Client: This site on bacterial arsenate reductase poses a mixed chemical problem: its helices expose leucines and a methionine among arginines and acidic side chains. A binder has to cover greasy surface while accommodating both kinds of charge.

The target is: MIQADTPKRHVLFLCTHNSARSILAEGILNDLGSERFVAHSAGSQPAGQPNPHALELLSSRGIDTSSMRSKSWDEFAQPDAPRIDFIFTVCDNAAGETCPIWPGHPAKAHWGVPDPSQVRGEPEEVRKAFLQTYLQLRTRIELFLDLPLEKLEVADAQQRLQEMANRLRARGQ

The starting minibinder, of 76 residues, is: MKNLSEKERKEAIEFFKPLYNDAFFMARLLLDFDEDGDDEEVRREVYEKYLRYFLRDAKNFYPDLTDEEIMELVMQ

Consultant: Everything I say about structures and binding comes from a model's predictions, with no laboratory measurement behind it. Each design mutates the binder and is compared with the best so far, the template.

Client: What does K49R, in the binder's second helix, do?

Consultant: It is predicted to strengthen binding and enters the template. Lysine already forms a salt bridge with target D146. Arginine keeps that bridge and also rests against the aspartate, so its broader charged group may fit more closely here.

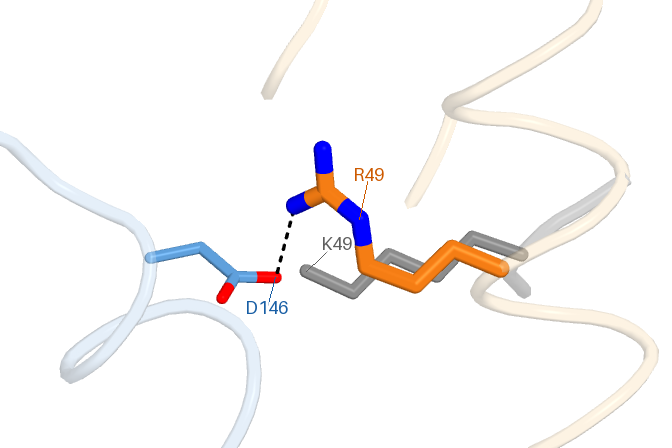
K49R beside target D146, with the old side chain gray, the new one orange and the target's residues blue. Only one of the repeated predictions is pictured each time, with dashes for its possible hydrogen bonds; the description keeps to bonds found in a majority of the models.

Client: And D57Y, further along that helix?

Consultant: It ranks far worse, so the template stays. Aspartate touches target L135 and pairs with R138, though it lies near acidic E142. Tyrosine touches L135 and R138 but replaces the salt bridge with a hydrogen bond, while binder R56 loses its bridge to E142. Those lost charge pairs may explain the drop.

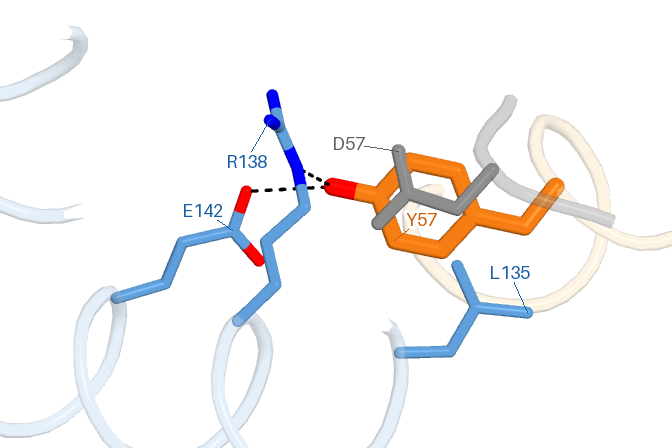
D57Y with target L135, R138 and E142.

Client: How about A23R+D34L, in the first helix and the following loop?

Consultant: The calculation favors the pair, and both carry forward. Alanine hardly reaches target T139, whereas arginine lies against it and forms a salt bridge with E142. Leucine gives position 34, previously without a steady partner, a nonpolar contact with target P148. Either mutation could supply the gain.

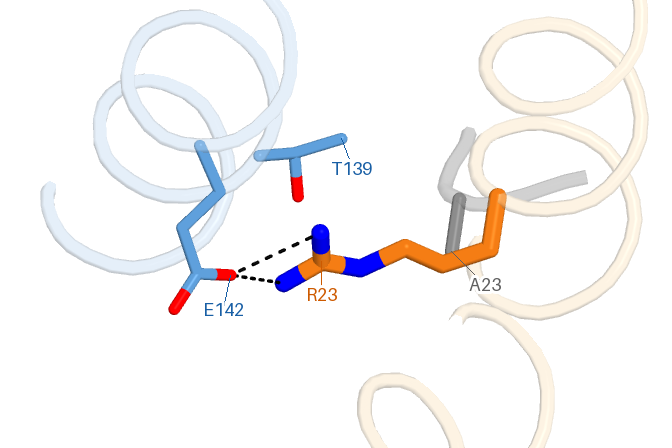
A23R with target T139 and E142.

Client: What happens with M26F+F33W in the first helix?

Consultant: That design is less likely to bind, by the model, and is dropped. Phenylalanine keeps methionine's contacts with target T139, L143 and L168 and adds R140. Tryptophan gains target L143 and E163, but both it and binder L34 lose P148. The bulkier groups may fit less well despite reaching new neighbors.

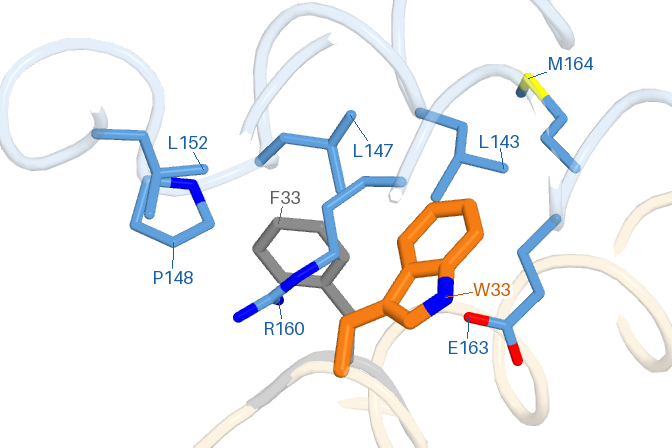
F33W with target residues including L143, L147, P148 and E163.

Client: And F25W, in the same helix?

Consultant: It is predicted to be harmless but no improvement, so F25 stays. Phenylalanine lies against target L168 and R171, and tryptophan against only R171, suggesting that this position's contact with L168 is dispensable.

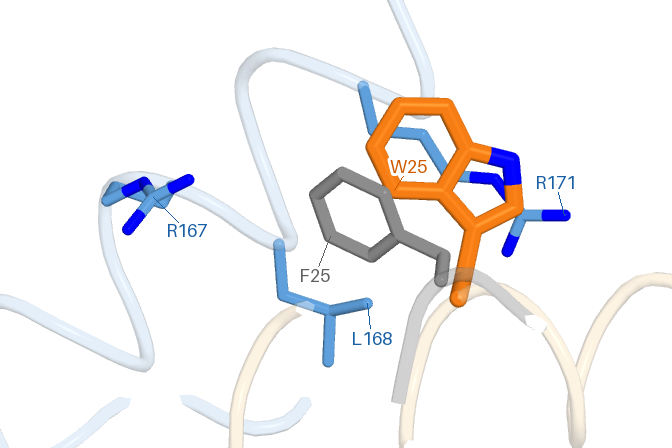
F25W with target R167, L168 and R171.

Client: What about R23Y+F25E?

Consultant: It is strongly disfavored by the calculation and is not kept. Tyrosine hydrogen-bonds to target T139 but gives up arginine's salt bridge with E142. Glutamate leaves target L168 and pairs with R171, while binder D22 switches from R171 to R140. The lost E142 pairing may contribute, but the two effects cannot be separated.

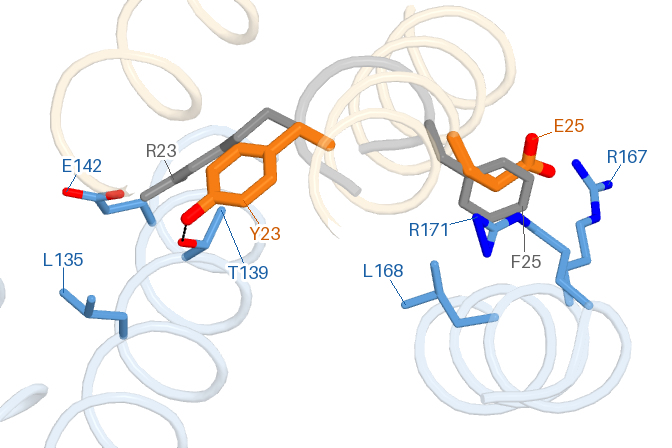
R23Y+F25E with target residues including T139, E142, L168 and R171.

Client: How does F25Y+R56Q fare?

Consultant: It ranks about the same, leaving the template unchanged. Tyrosine preserves the ring's contacts with target L168 and R171. In the second helix, glutamine gives up both a salt bridge to target E142 and an unfavorable closeness to R138, changes that may cancel.

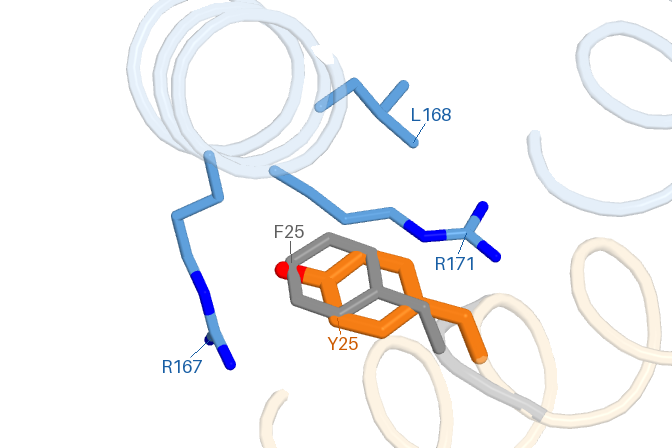
F25Y with target R167, L168 and R171.

Client: And D22Q+R23E, side by side in the first helix?

Consultant: Together they are predicted to weaken binding greatly, and neither is retained. Glutamine trades a salt bridge with target R171 for a hydrogen bond to T139. Glutamate puts a negative charge beside target E142, probably turning arginine's attraction into repulsion.

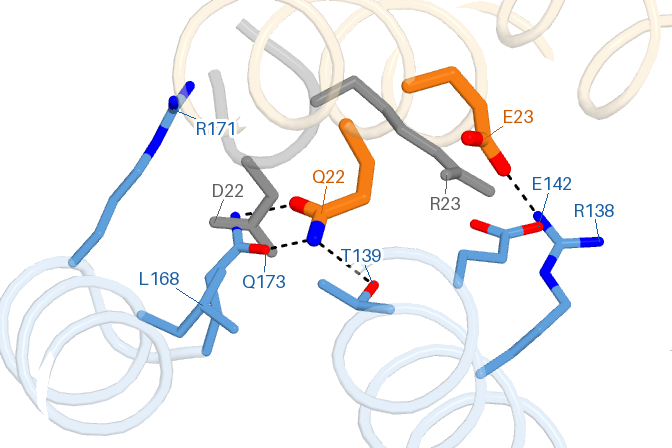
D22Q+R23E with target residues including T139, E142 and R171.

Client: What does L34K do in the loop?

Consultant: It is predicted to be harmful, so leucine stays. Lysine finds no lasting partner, and target P148 loses contact with both this position and binder F33. A nonpolar side chain seems better suited to covering the proline ring.

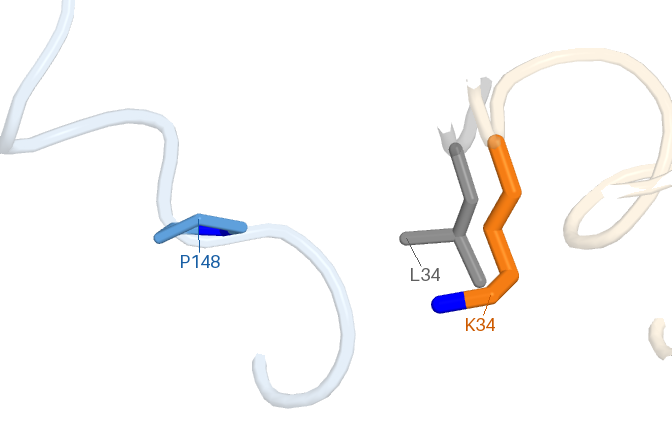
L34K with target P148.

Client: How about D57A+F61Y in the second helix?

Consultant: The pair ranks worse and is set aside. Alanine only grazes target L135, where aspartate rests against it. Tyrosine keeps target L131 and L135 while exchanging Q132 for the target's R61. Binder R56 loses its bridge to E142, as with D57Y, hinting that D57 helps position it.

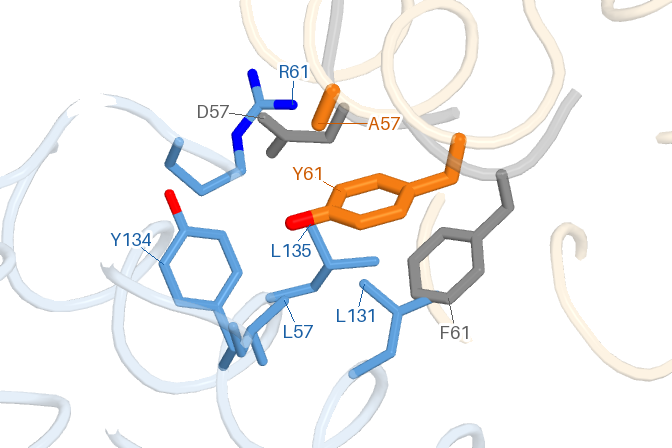
D57A+F61Y near target R61, L131 and L135, with the old binder laid onto the new pose.

Client: And F25G?

Consultant: By the model, this design is less likely to bind, and the template holds. Glycine loses target L168 and scarcely meets R171. Having no side chain, it covers little surface, and its flexibility may also destabilize the helix.

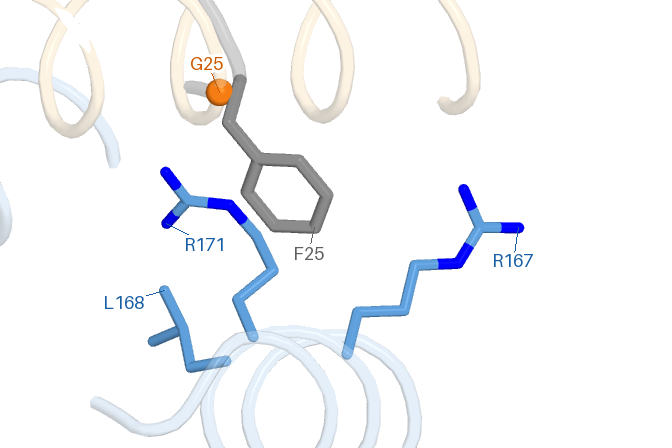
F25G with target R167, L168 and R171.

Client: What comes of F25Q+R49K?

Consultant: It ranks better and becomes the template. Glutamine only brushes target L168 and R171, and the restored lysine keeps the bridge to D146. Meanwhile binder D22 and M26 engage target R140, and binder R23 hydrogen-bonds to T139. These adjustments may outweigh losing the ring, though neither mutation can be credited alone.

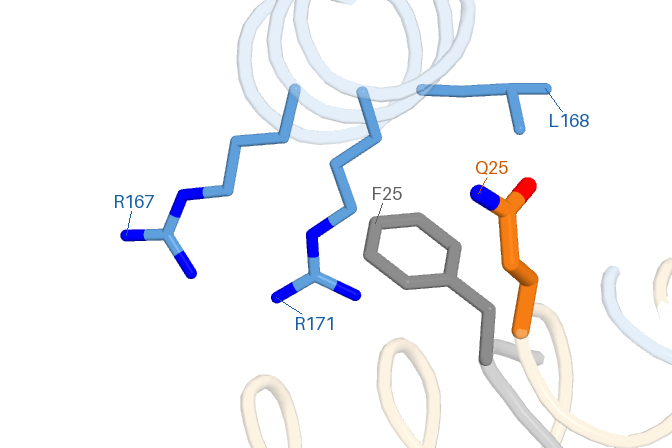
F25Q with target R167, L168 and R171.

Client: And D32S, late in the first helix?

Consultant: The calculation disfavors it, so aspartate remains. A salt bridge with target R167 becomes a hydrogen bond, and binder F33 loses its backbone hydrogen bond to target R160. A full negative charge appears to suit R167 better than a hydroxyl does.

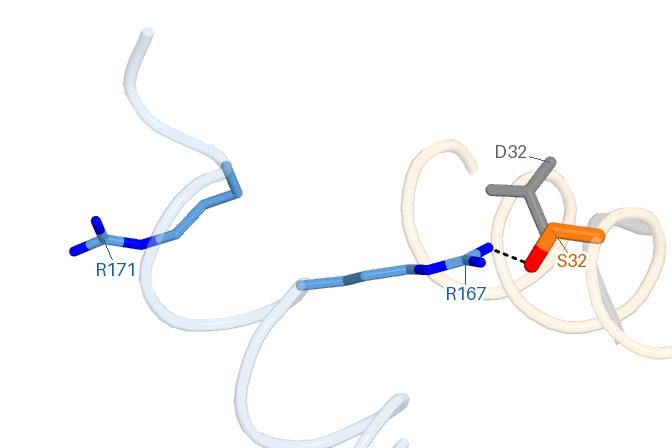
D32S with target R167 and R171.

Client: What about Y53R+F61E in the second helix?

Consultant: Predicted binding is essentially unchanged, and so the template stays. Tyrosine touches target E142 and hydrogen-bonds to D146, while arginine forms salt bridges with both. Glutamate keeps target L131, loses L135 and pairs with the target's R61. New charge pairs may offset the loss of aromatic packing.

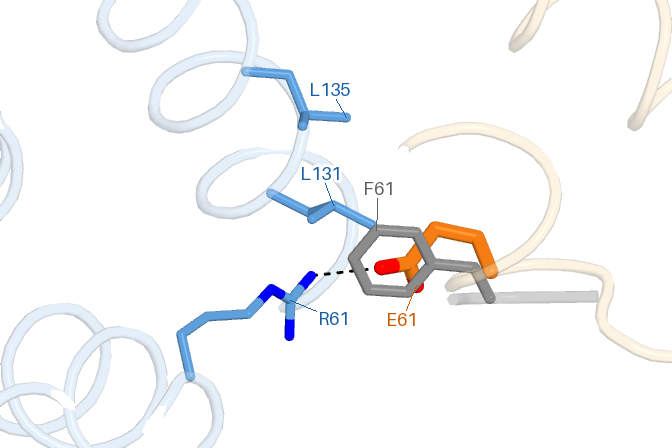
F61E with target R61, L131 and L135.

Client: How does D22K+F33Y do?

Consultant: It is predicted to be very harmful and is discarded. Lysine places a positive charge beside target R140, where aspartate forms a salt bridge. Tyrosine still touches target R160 but loses L147, P148 and M164. Repulsion and lost nonpolar coverage probably both contribute.

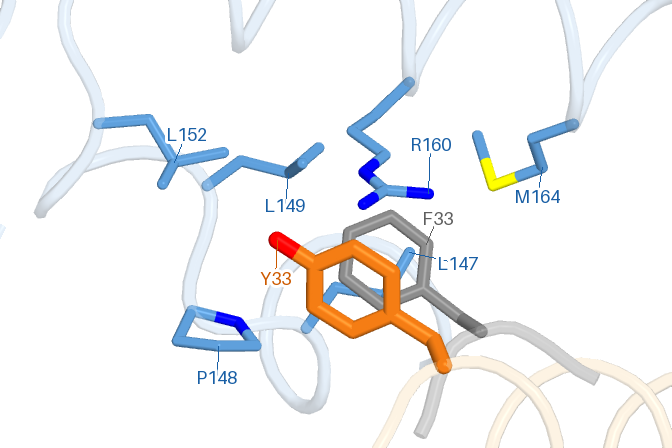
F33Y with target residues including L147, P148, R160 and M164.

Client: And R23Y+R56M?

Consultant: This pair is predicted to weaken binding and is not adopted. Tyrosine stays against target T139 and hydrogen-bonds to E142, while methionine has no stable contact. Both arginines' bridges to E142 disappear, which apparently costs more than is gained by easing repulsion from target R138.

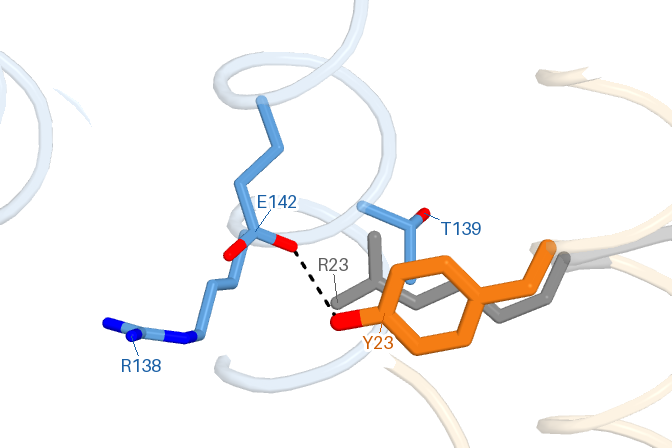
R23Y with target R138, T139 and E142.

Client: Which design is best overall?

Consultant: The one carrying A23R+F25Q+D34L, with position 49 back at lysine. It ranks far better than the start, and its interface is predicted with confidence.

Its sequence is: MKNLSEKERKEAIEFFKPLYNDRFQMARLLLDFLEDGDDEEVRREVYEKYLRYFLRDAKNFYPDLTDEEIMELVMQ

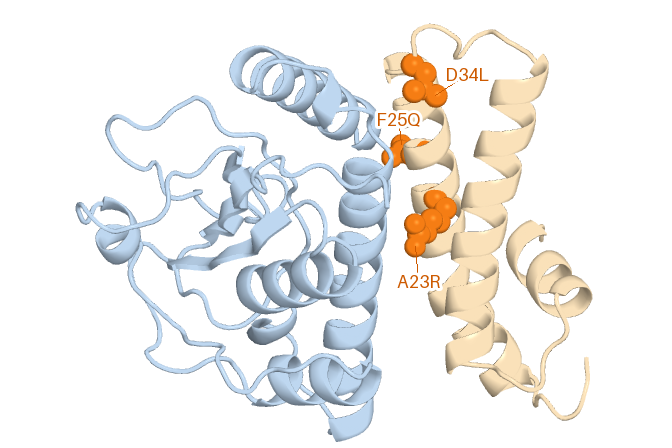
The final complex, with the target pale blue, the binder pale orange and the side chains of A23R+F25Q+D34L as orange spheres.

Client: So what does this target want from a binder?

Consultant: The predictions favor nonpolar coverage bordered by matched charges. Binder M26, L29 and L30 gather around target L143, F33 and L34 cover the region around P148, and F15, L19 and F61 meet L135, although several of these positions are never varied. Around them, the favored designs place acidic D22 and D32 opposite target R140 and R167, R23 opposite target E142, and lysine or arginine at 49 opposite target D146. Binder position 25 needs no aromatic ring, and positions 53 and 61 tolerate a joint change to complementary charges.

The calculation argues against glycine at binder position 25, serine at 32, lysine at 34 and tyrosine at 57. On the less direct evidence of paired mutations, it also favors avoiding reversed charges at 22 and 23 and bulkier side chains at 26 and 33.